# Reading a Nanobody Interface, Change by Change

The target is the phage tail assembly chaperone-like domain-containing protein from Micromonas pusilla virus PL1.

Target sequence: MNRSQLVEKLIKESDPMPAYYSFLETWESIKFPPGHEKPPKAEFEAKLQALVDAQPLSKLREERNVLLDKTDKYTTPDYPHADEAAKQAWLDYRQVLRNLPSTATPTLDKDGNLGGFEWPAVPA

Starting nanobody, numbered straight along its chain: QVQLVESGGGLVQAGGSLRLSCAASRRLSDFYAVAWFRQAPGKEREFVAKILSPLGTTTYGDSVKGRFTISRDKGKNTVYLQMDSLKPEDTAVYYCAASDGRSGGSGREDYAYWGQGTQVTVSS

In silico complex, binder last:
């Protein structure tokens, strides 16, 4: 998500939720209906910064989940693995994928492009 | 020696479609990832789409999701970019790129091999 999308995410988490709103990228740009109090600025900005800081891992998890989904079939009882070693290689690959958010330090560049890590090798 | 050759660029009216091709001098399986980037005048190269060779998984830039489709033909060592619902903002030189390792990113620095580019111009 870009900064503007994260601002809207935080607006949508309001309780009570505003009936309508407008926004750009800053707390100051947020406009709520008359009489609807905006969240405290310091609290809002702290939450926003935490979401910004989490974006590289969030994007890594999105792409990693596609690889897990694509390889789910290798975990079924019916899949005709050549032998136990072939089955274990897929389970190990998937375990590396599951661990990747804890072992990698992904980055986003200024254009929001993910980088700074490598994918595990896919079993033969 | 790795060669990537783009083709299929041209002039198209807004709302139209175009298909780009990237022919590789090696088997597609020799590259972990093949991607399309684009560069509009005065801007940095922007990630468009990638396909990961082992499993065929695809990732798209936010500005092209739902309009562009990356695909491949392993028999022809060719990667395609189908571009639908084209907008004037899609006007750029489109580049094919390939990784030389398992780099997981979508940034320019994650790709070692680059084609010469093909011009796409979308008129209003």
């Amino acid at each position: 998500m870009n900064r503007s999308q994260l601002v809207e995410k935080l607006i949508k988490e309001s309780d009570p939720m505003p009936a309508y709103y407008s926004f750009l990228e800053t707390w100051e740009s947020i406009k709520f209906p008359p009489g609807h109090e905006k969240p405290p600025k310091a609290e809002f900005e702290a939450k926003l910064q935490a979401l910004v800081d989490a974006q590289p891992l969030s994007k890594l998890r999105e792409e990693r989940n596609v690889l897990l989904d694509k390889t789910d079939k290798y975990t079924t009882p019916d899949y005709p693995h050549a032998d136990e070693a072939a089955k274990q290689a897929w389970l190990d690959y998937r375990q590396v994928l599951r661990n990747l958010p804890s072992t990698a330090t992904p980055t986003l560049d200024k254009d929001g492009n993910l980088g700074g890590f490598e994918w595990p090798a896919v079993p033969a | 020696q790795v060669q990537l050759v783009e083709s299929g660029g041209g002039l198209v009216q807004a709302g139209g479609s175009l298909r780009l091709s990237c022919a590789a001098s090696r088997r597609l399986s020799d590259f972990y990832a093949v991607a399309w980037f684009r560069q509009a005048p005065g801007k940095e190269r922007e990630f468009v789409a990638k396909i990961l060779s082992p499993l065929g998984t695809t990732t798209y830039g936010d500005s092209v999701k739902g309009r562009f489709t990356i695909s491949r033909d392993k028999g022809k060592n060719t990667v395609y970019l189908q571009m639908d619902s084209l907008k004037p903002e899609d006007t750029a030189v489109y580049y094919c790129a390939a990784s030389d390792g398992r780099s997981g990113g979508s940034g320019r620095e994650d790709y070692a091999y680059w084609g010469q580019g093909t011009q796409v111009t979308v008129s209003s």

Every structure and every binding verdict below is computed by structure prediction; none has been measured.

## Pro54Ala with Gly107Val

The first design makes two changes to the binder. Pro54, in CDR2, packs against the target's Val122. Gly107, in CDR3, lies close to the target's Asp109, Asn113 and Leu114 but makes little contact. Alanine trims the first side chain, and valine adds one at the second.

The pair is annotated as strongly affinity-lowering, a prediction that leaves the starting design as the current lead. The model finds no binding pose it trusts, so there are no new contacts to read, and the two changes cannot be told apart.

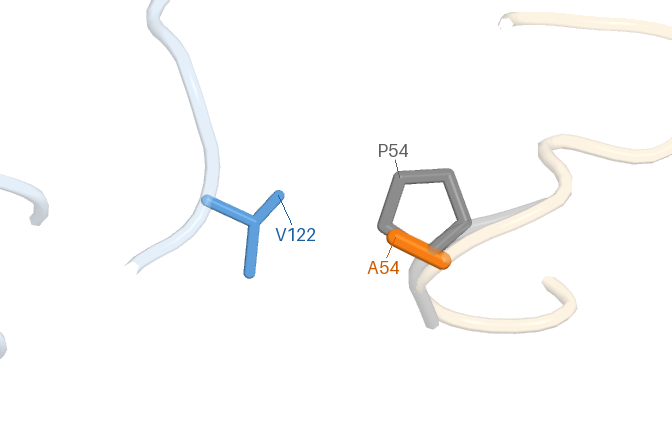
Close-up of Pro54Ala laid onto the earlier design's pose, with the old side chain in gray, the new one in orange and the target's Val122 in blue. Throughout, dashed lines are the polar contacts of just the one model drawn; the text counts only contacts that most of the models share.

## Ser103Arg

Ser103 sits in CDR3, where it only grazes the target's Phe117, Glu118 and Trp119. The change swaps a small polar side chain for a long, positively charged one.

Predicted affinity for the target rises relative to the current lead, and this design takes over that role. Arg103 itself makes only light contact, with Gly116, Phe117 and Glu118. Elsewhere, the binder's Tyr32 gains a hydrogen bond to the backbone of Pro120, Leu55 packs on Trp90, and the backbone of Arg102 bonds to Glu118, while Thr59 lets go of Glu63. A positive charge near acidic Glu118 may be part of the reason.

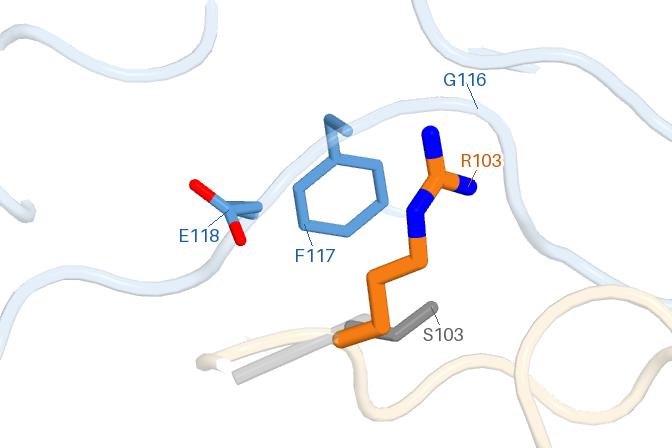
Close-up of Ser103Arg, with the target's Gly116, Phe117 and Glu118.

## Asp110Leu

Asp110, late in CDR3, lies near the target's Gly115 and Gly116 without pressing on either. Leucine replaces its negative charge with a greasy side chain.

For this binder, the change is predicted to hinder binding severely, and the current lead stays. No dependable pose emerges. The old residue's few contacts do not explain so large a drop.

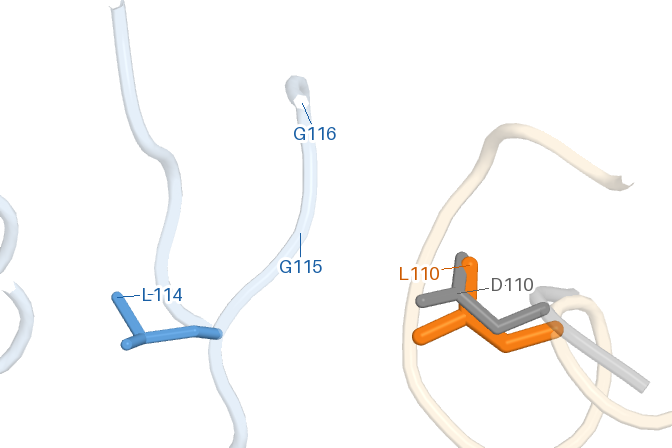
Close-up of Asp110Leu, with the target's Leu114, Gly115 and Gly116.

## Leu55Ala

Leu55, in CDR2, packs against three target residues: Thr71, Trp90 and Val122. Alanine keeps the greasy character but removes most of the side chain.

The model expects binding to fall steeply, so the current lead is unchanged. The complex can no longer be placed with confidence. Alanine is probably too short to fill the space that leucine occupied.

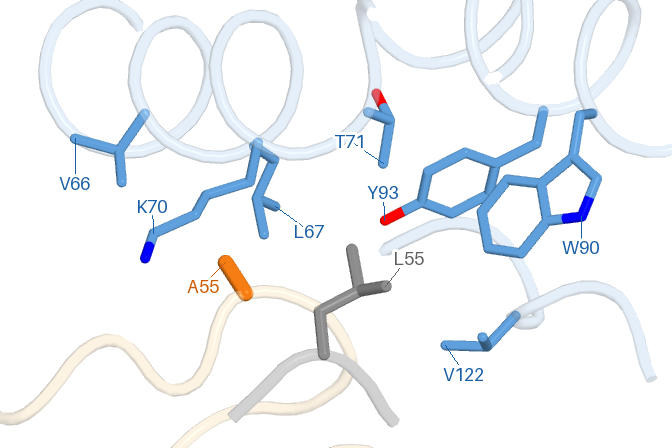
Close-up of Leu55Ala, with the target's Val66, Leu67, Lys70, Thr71, Trp90, Tyr93 and Val122.

## Leu55His with Asp110His

This design returns to two positions already met. Leu55 packs on the target's Thr71, Trp90 and Val122, and Asp110 sits lightly beside Gly115 and Gly116. Both become histidine, a polar aromatic residue.

The variant is annotated as strongly affinity-lowering, again by prediction, and the current lead holds its place. The binding pose is lost to the model. Leucine's greasy packing and aspartate's negative charge both disappear, and the design cannot say which loss matters more.

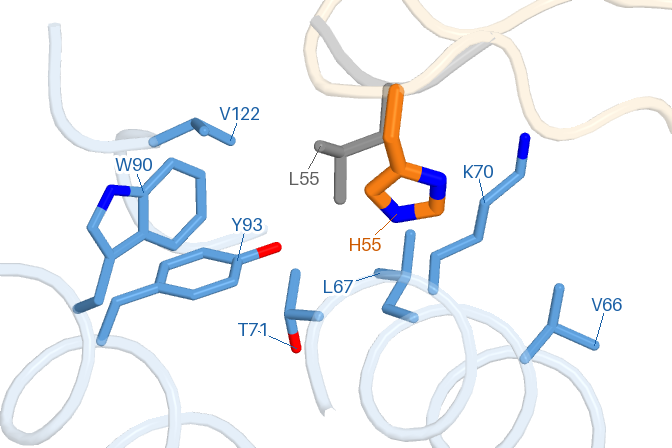
Close-up of Leu55His laid onto the earlier design's pose, with the target's Val66, Leu67, Lys70, Thr71, Trp90, Tyr93 and Val122.

## Gly107Val

Here the CDR3 change at 107 is made alone, on the lead that carries Arg103. Gly107 has no side chain to offer the nearby Asp109, Asn113 and Leu114 of the target.

Predicted affinity rises relative to the current lead, and this design replaces it. Val107 now packs on Asp109, Asn113 and Gly115. The binder's Phe47 also reaches Asn113, and the backbone of Gly104 bonds to Trp119. There are costs: Glu44 loses its salt bridge with Lys110, Leu55 leaves Trp90, and the Arg102 backbone bond to Glu118 goes. The likely gain is a modest greasy side chain where there was none. The result also casts suspicion on Pro54Ala in the first design, though the background there was different.

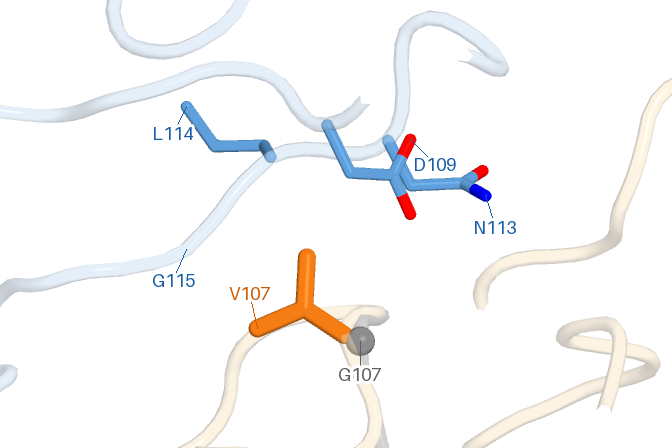
Close-up of Gly107Val, with the target's Asp109, Asn113, Leu114 and Gly115.

## Arg103Lys with Val107Tyr

Both changes fall in CDR3. Arg103 now packs on the target's Gly116, and Val107 on Asp109, Asn113 and Gly115. Lysine keeps the positive charge at 103, while tyrosine puts a much larger ring at 107.

Together they are predicted to hinder binding badly, and the current lead remains. The model offers no pose worth reading. Tyrosine may be too bulky for the place valine fills, but lysine is not cleared.

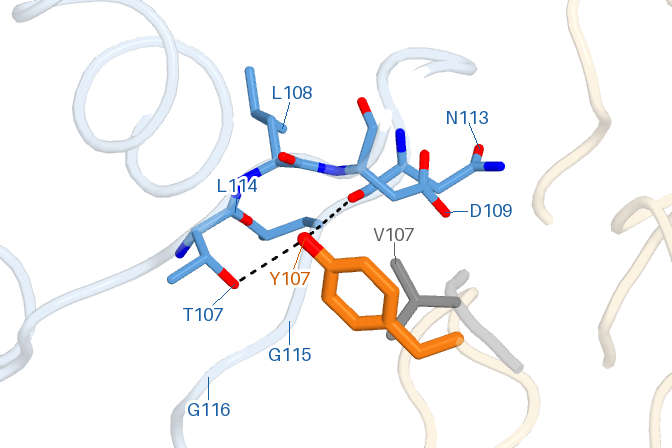
Close-up of Val107Tyr, with the target's Thr107, Leu108, Asp109, Asn113, Leu114, Gly115 and Gly116.

## Leu52Val with Arg103Lys

Leu52, in CDR2, packs on the target's Trp119, and Arg103 packs on Gly116. Valine shortens the first side chain slightly, and lysine again stands in for arginine.

The model expects binding to fall sharply, and the current lead is kept. No confident placement survives. Both replacements are chemically mild, so the size of the drop is not explained by the contacts, nor can it be assigned to either change.

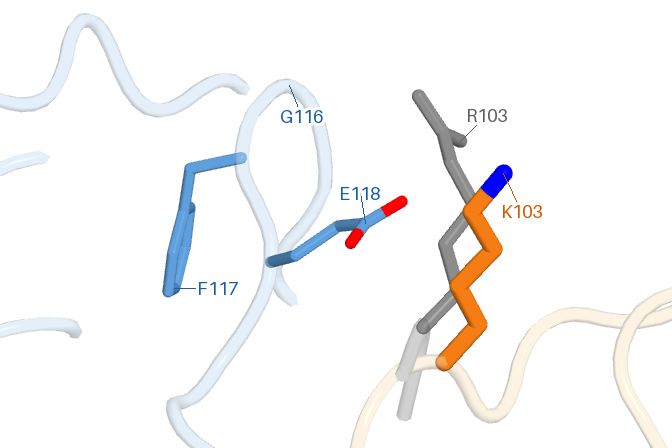
Close-up of Arg103Lys, with the target's Gly116, Phe117 and Glu118.

## Thr57Lys

Thr57, in CDR2, packs on the target's Val66, Leu67 and Lys70. Lysine is longer and carries a positive charge.

The change is annotated as strongly affinity-lowering in the prediction, and the current lead stands. The modelled pose falls apart. A likely reason is that the new charge sits poorly beside two greasy residues and the like-charged Lys70.

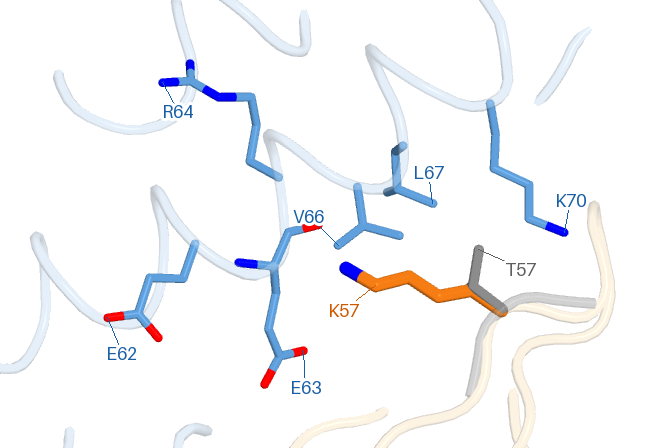
Close-up of Thr57Lys laid onto the earlier design's pose, with the target's Glu62, Glu63, Arg64, Val66, Leu67 and Lys70.

## Tyr32His

Tyr32, in CDR1, packs on the target's Trp119, and its side chain bonds to the backbone of Pro120. Histidine is a smaller aromatic residue.

Predicted affinity stays about level with the current lead, which is therefore kept. His32 still packs on Trp119 but gives up the bond to Pro120. Thr57 also loses Lys70, and the Gly104 backbone bond to Trp119 disappears. Keeping an aromatic ring against Trp119 may be what preserves binding.

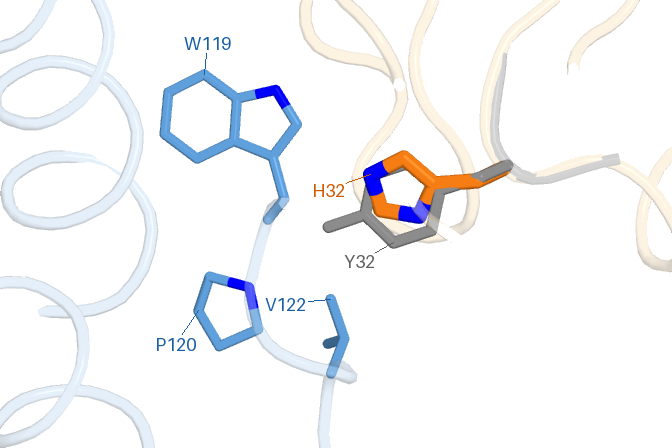
Close-up of Tyr32His, with the target's Trp119, Pro120 and Val122.

## Leu55Phe with Val107Glu

In the current lead, Leu55 packs on the target's Thr71 and Val122, and Val107 on Asp109, Asn113 and Gly115. Phenylalanine enlarges the first side chain, and glutamate brings a negative charge to the second.

The pair is predicted to hinder binding severely, leaving the current lead in place. The model cannot settle on a pose. Glutamate near the target's Asp109 would set like charges together, a plausible fault, but the phenylalanine could equally be to blame.

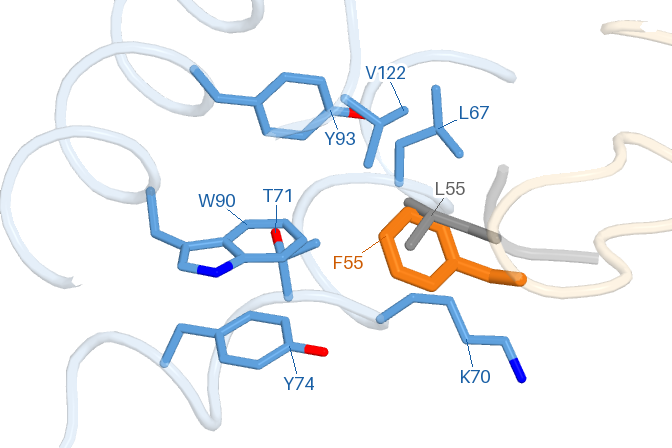
Close-up of Leu55Phe, with the target's Leu67, Lys70, Thr71, Tyr74, Trp90, Tyr93 and Val122.

## Leu55Asn

Leu55 changes alone this time, giving up its packing on Thr71 and Val122 for a shorter, polar and uncharged side chain.

The model expects binding to fall by a wide margin, and the current lead is retained. Once more there is no reliable pose. Asparagine probably loses the greasy contact without offering enough in return.

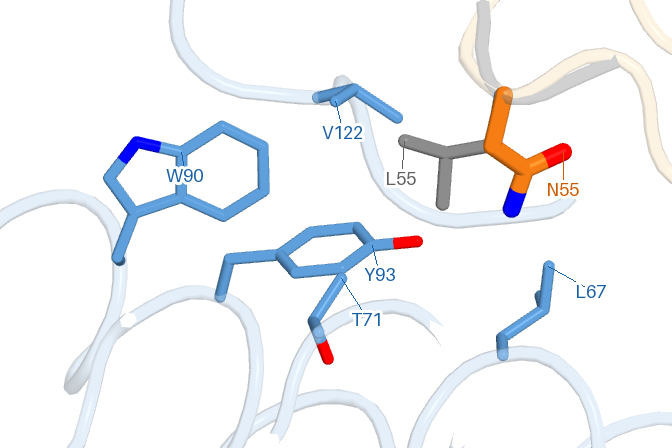
Close-up of Leu55Asn laid onto the earlier design's pose, with the target's Leu67, Thr71, Trp90, Tyr93 and Val122.

## Arg102Leu

Arg102 is a busy CDR3 residue. It packs on the target's Glu118, Trp119 and Ala121, forms a salt bridge with Glu118, and bonds to the backbone of Trp119 through both its side chain and its own backbone. Leucine is greasy and uncharged.

The variant is annotated as strongly affinity-lowering, a computed verdict that keeps the current lead. The pose is no longer credible to the model. Leucine cannot replace the salt bridge or the side-chain hydrogen bond, which probably accounts for much of the loss.

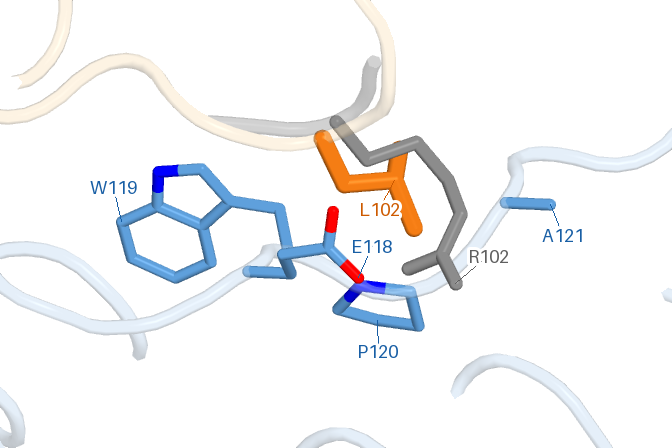
Close-up of Arg102Leu laid onto the earlier design's pose, with the target's Glu118, Trp119, Pro120 and Ala121.

## Arg103Gly with Asp110Pro

Arg103 packs on the target's Gly116, and Asp110 lies near Gly115 and Gly116. Glycine removes one side chain entirely, and proline replaces the other with a rigid, uncharged one.

Predicted affinity falls far below that of the current lead, which carries on. No trustworthy complex is modelled. Two charges vanish and the loop's flexibility changes at both sites, so the cause stays open.

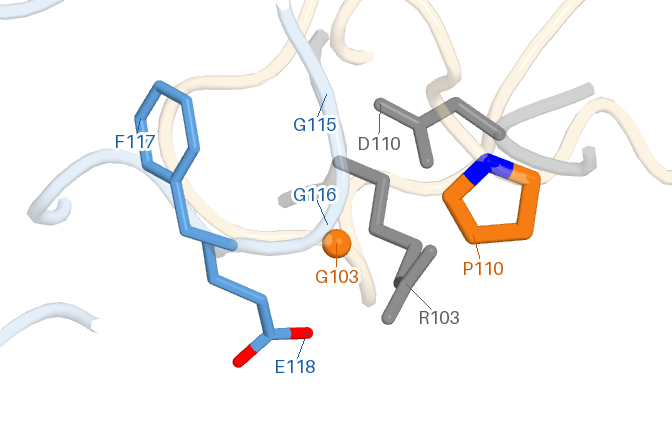
Close-up of Arg103Gly and Asp110Pro laid onto the earlier design's pose, with the target's Gly115, Gly116, Phe117 and Glu118.

## Tyr32Phe

Tyr32 packs on Trp119 and bonds to the backbone of Pro120. Phenylalanine keeps the ring and drops the hydroxyl.

For this binder, the change is predicted to be roughly binding-neutral, and the current lead stays. Phe32 still packs on Trp119, without the bond to Pro120. The Thr57 contact with Lys70 and the Gly104 backbone bond to Trp119 are lost too. The ring seems to matter more here than the hydroxyl.

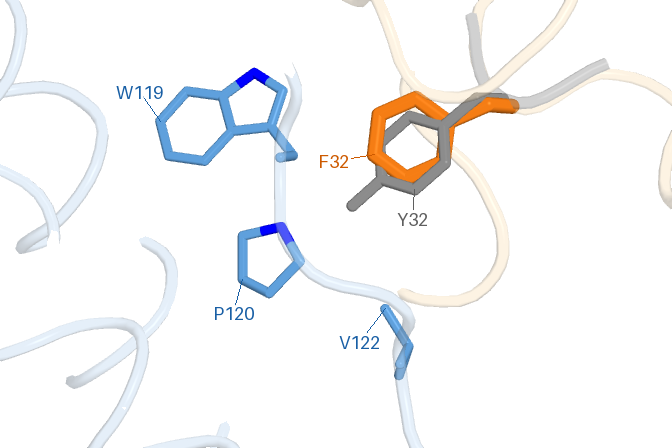
Close-up of Tyr32Phe, with the target's Trp119, Pro120 and Val122.

## Leu55Glu with Thr57Val

Both changes lie in CDR2. Leu55 packs on the target's Thr71 and Val122, and Thr57 on Val66, Leu67 and Lys70. Glutamate brings a negative charge, and valine swaps a hydroxyl for a methyl group.

The model expects binding to rise, and this design becomes the current lead. Glu55 forms a salt bridge with Lys73, a hydrogen bond with Tyr74, and packs on Lys70, Thr71 and Tyr74. Val57 keeps all of its predecessor's contacts. Tyr32 now bonds to Tyr93 and packs on Pro120, and Leu52 reaches Leu67. An acid among lysines is a sensible fit, though the pair's gain cannot be divided.

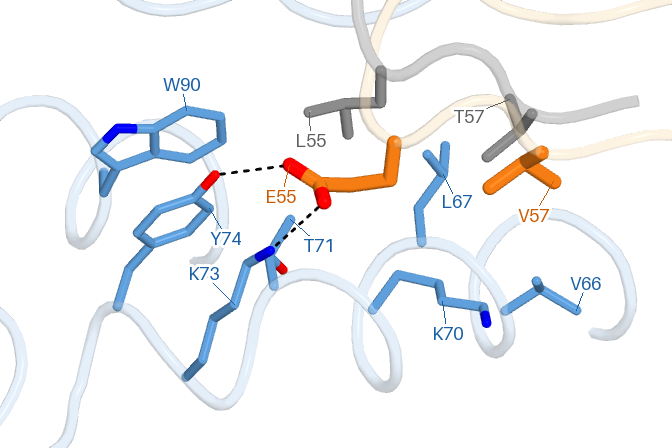
Close-up of Leu55Glu and Thr57Val, with the target's Val66, Leu67, Lys70, Thr71, Lys73, Tyr74 and Trp90.

## Glu55Met with Val57Ile

The same two positions change again. Glu55 holds Lys73 and Tyr74 and packs on Lys70 and Thr71, while Val57 packs on Val66, Leu67 and Lys70. Methionine is long but uncharged, and isoleucine is slightly larger than valine.

The pair is annotated as affinity-lowering, a plain predicted drop, and the current lead is kept. Met55 packs only on Leu67 and Thr71, while Ile57 keeps valine's contacts. Tyr32 loses Tyr93 and Pro120, and Leu52 loses Leu67. The missing salt bridge is the likeliest reason, but isoleucine was not tested alone.

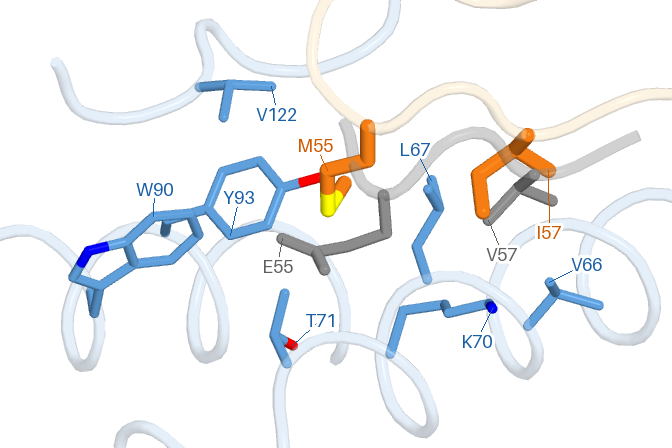
Close-up of Glu55Met and Val57Ile, with the target's Val66, Leu67, Lys70, Thr71, Trp90, Tyr93 and Val122.

## The Best Design

The best design overall is the one with Leu55Glu and Thr57Val, built on Ser103Arg and Gly107Val. It is predicted to bind far better than the starting nanobody, with a confidently modelled interface.

Best design sequence: QVQLVESGGGLVQAGGSLRLSCAASRRLSDFYAVAWFRQAPGKEREFVAKILSPEGVTTYGDSVKGRFTISRDKGKNTVYLQMDSLKPEDTAVYYCAASDGRRGGSVREDYAYWGQGTQVTVSS

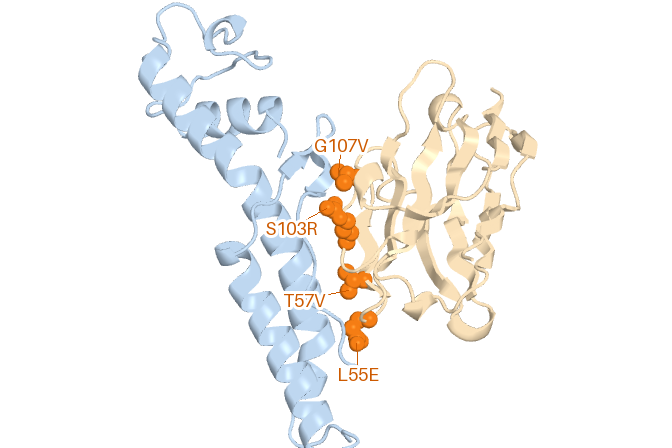
The whole final complex, with the target in pale blue, the binder in pale orange, and the side chains that differ from the start as orange spheres.

## What This Target Wants from a Binder

The predictions favor a binder that matches charge at the edges and packs greasy or aromatic side chains between. Opposite the target's Lys70, Lys73 and Tyr74, position 55 does best with glutamate. Alanine and asparagine fail there alone, and histidine, phenylalanine and methionine fare worse in pairs. Next to it, position 57 faces Val66 and Leu67 and suits a compact, uncharged side chain; lysine is to be avoided.

Around Trp119, position 32 wants an aromatic ring, and tyrosine, histidine and phenylalanine score about alike. Arginine at 102 looks essential among the residues tried, since it pairs with Glu118 and holds the backbone of Trp119. Arginine at 103 improves on serine, while lysine and glycine appear only in failed pairs, so they are doubtful rather than excluded.

Near Asp109 and Asn113, valine at 107 improves on glycine. Tyrosine and glutamate fail there only in company, but bulk and negative charge are sensible things to avoid. Asp110 is best left alone: leucine fails by itself, for reasons the contacts do not show. Leu52 and Pro54 also merit caution, though each was changed only alongside another residue.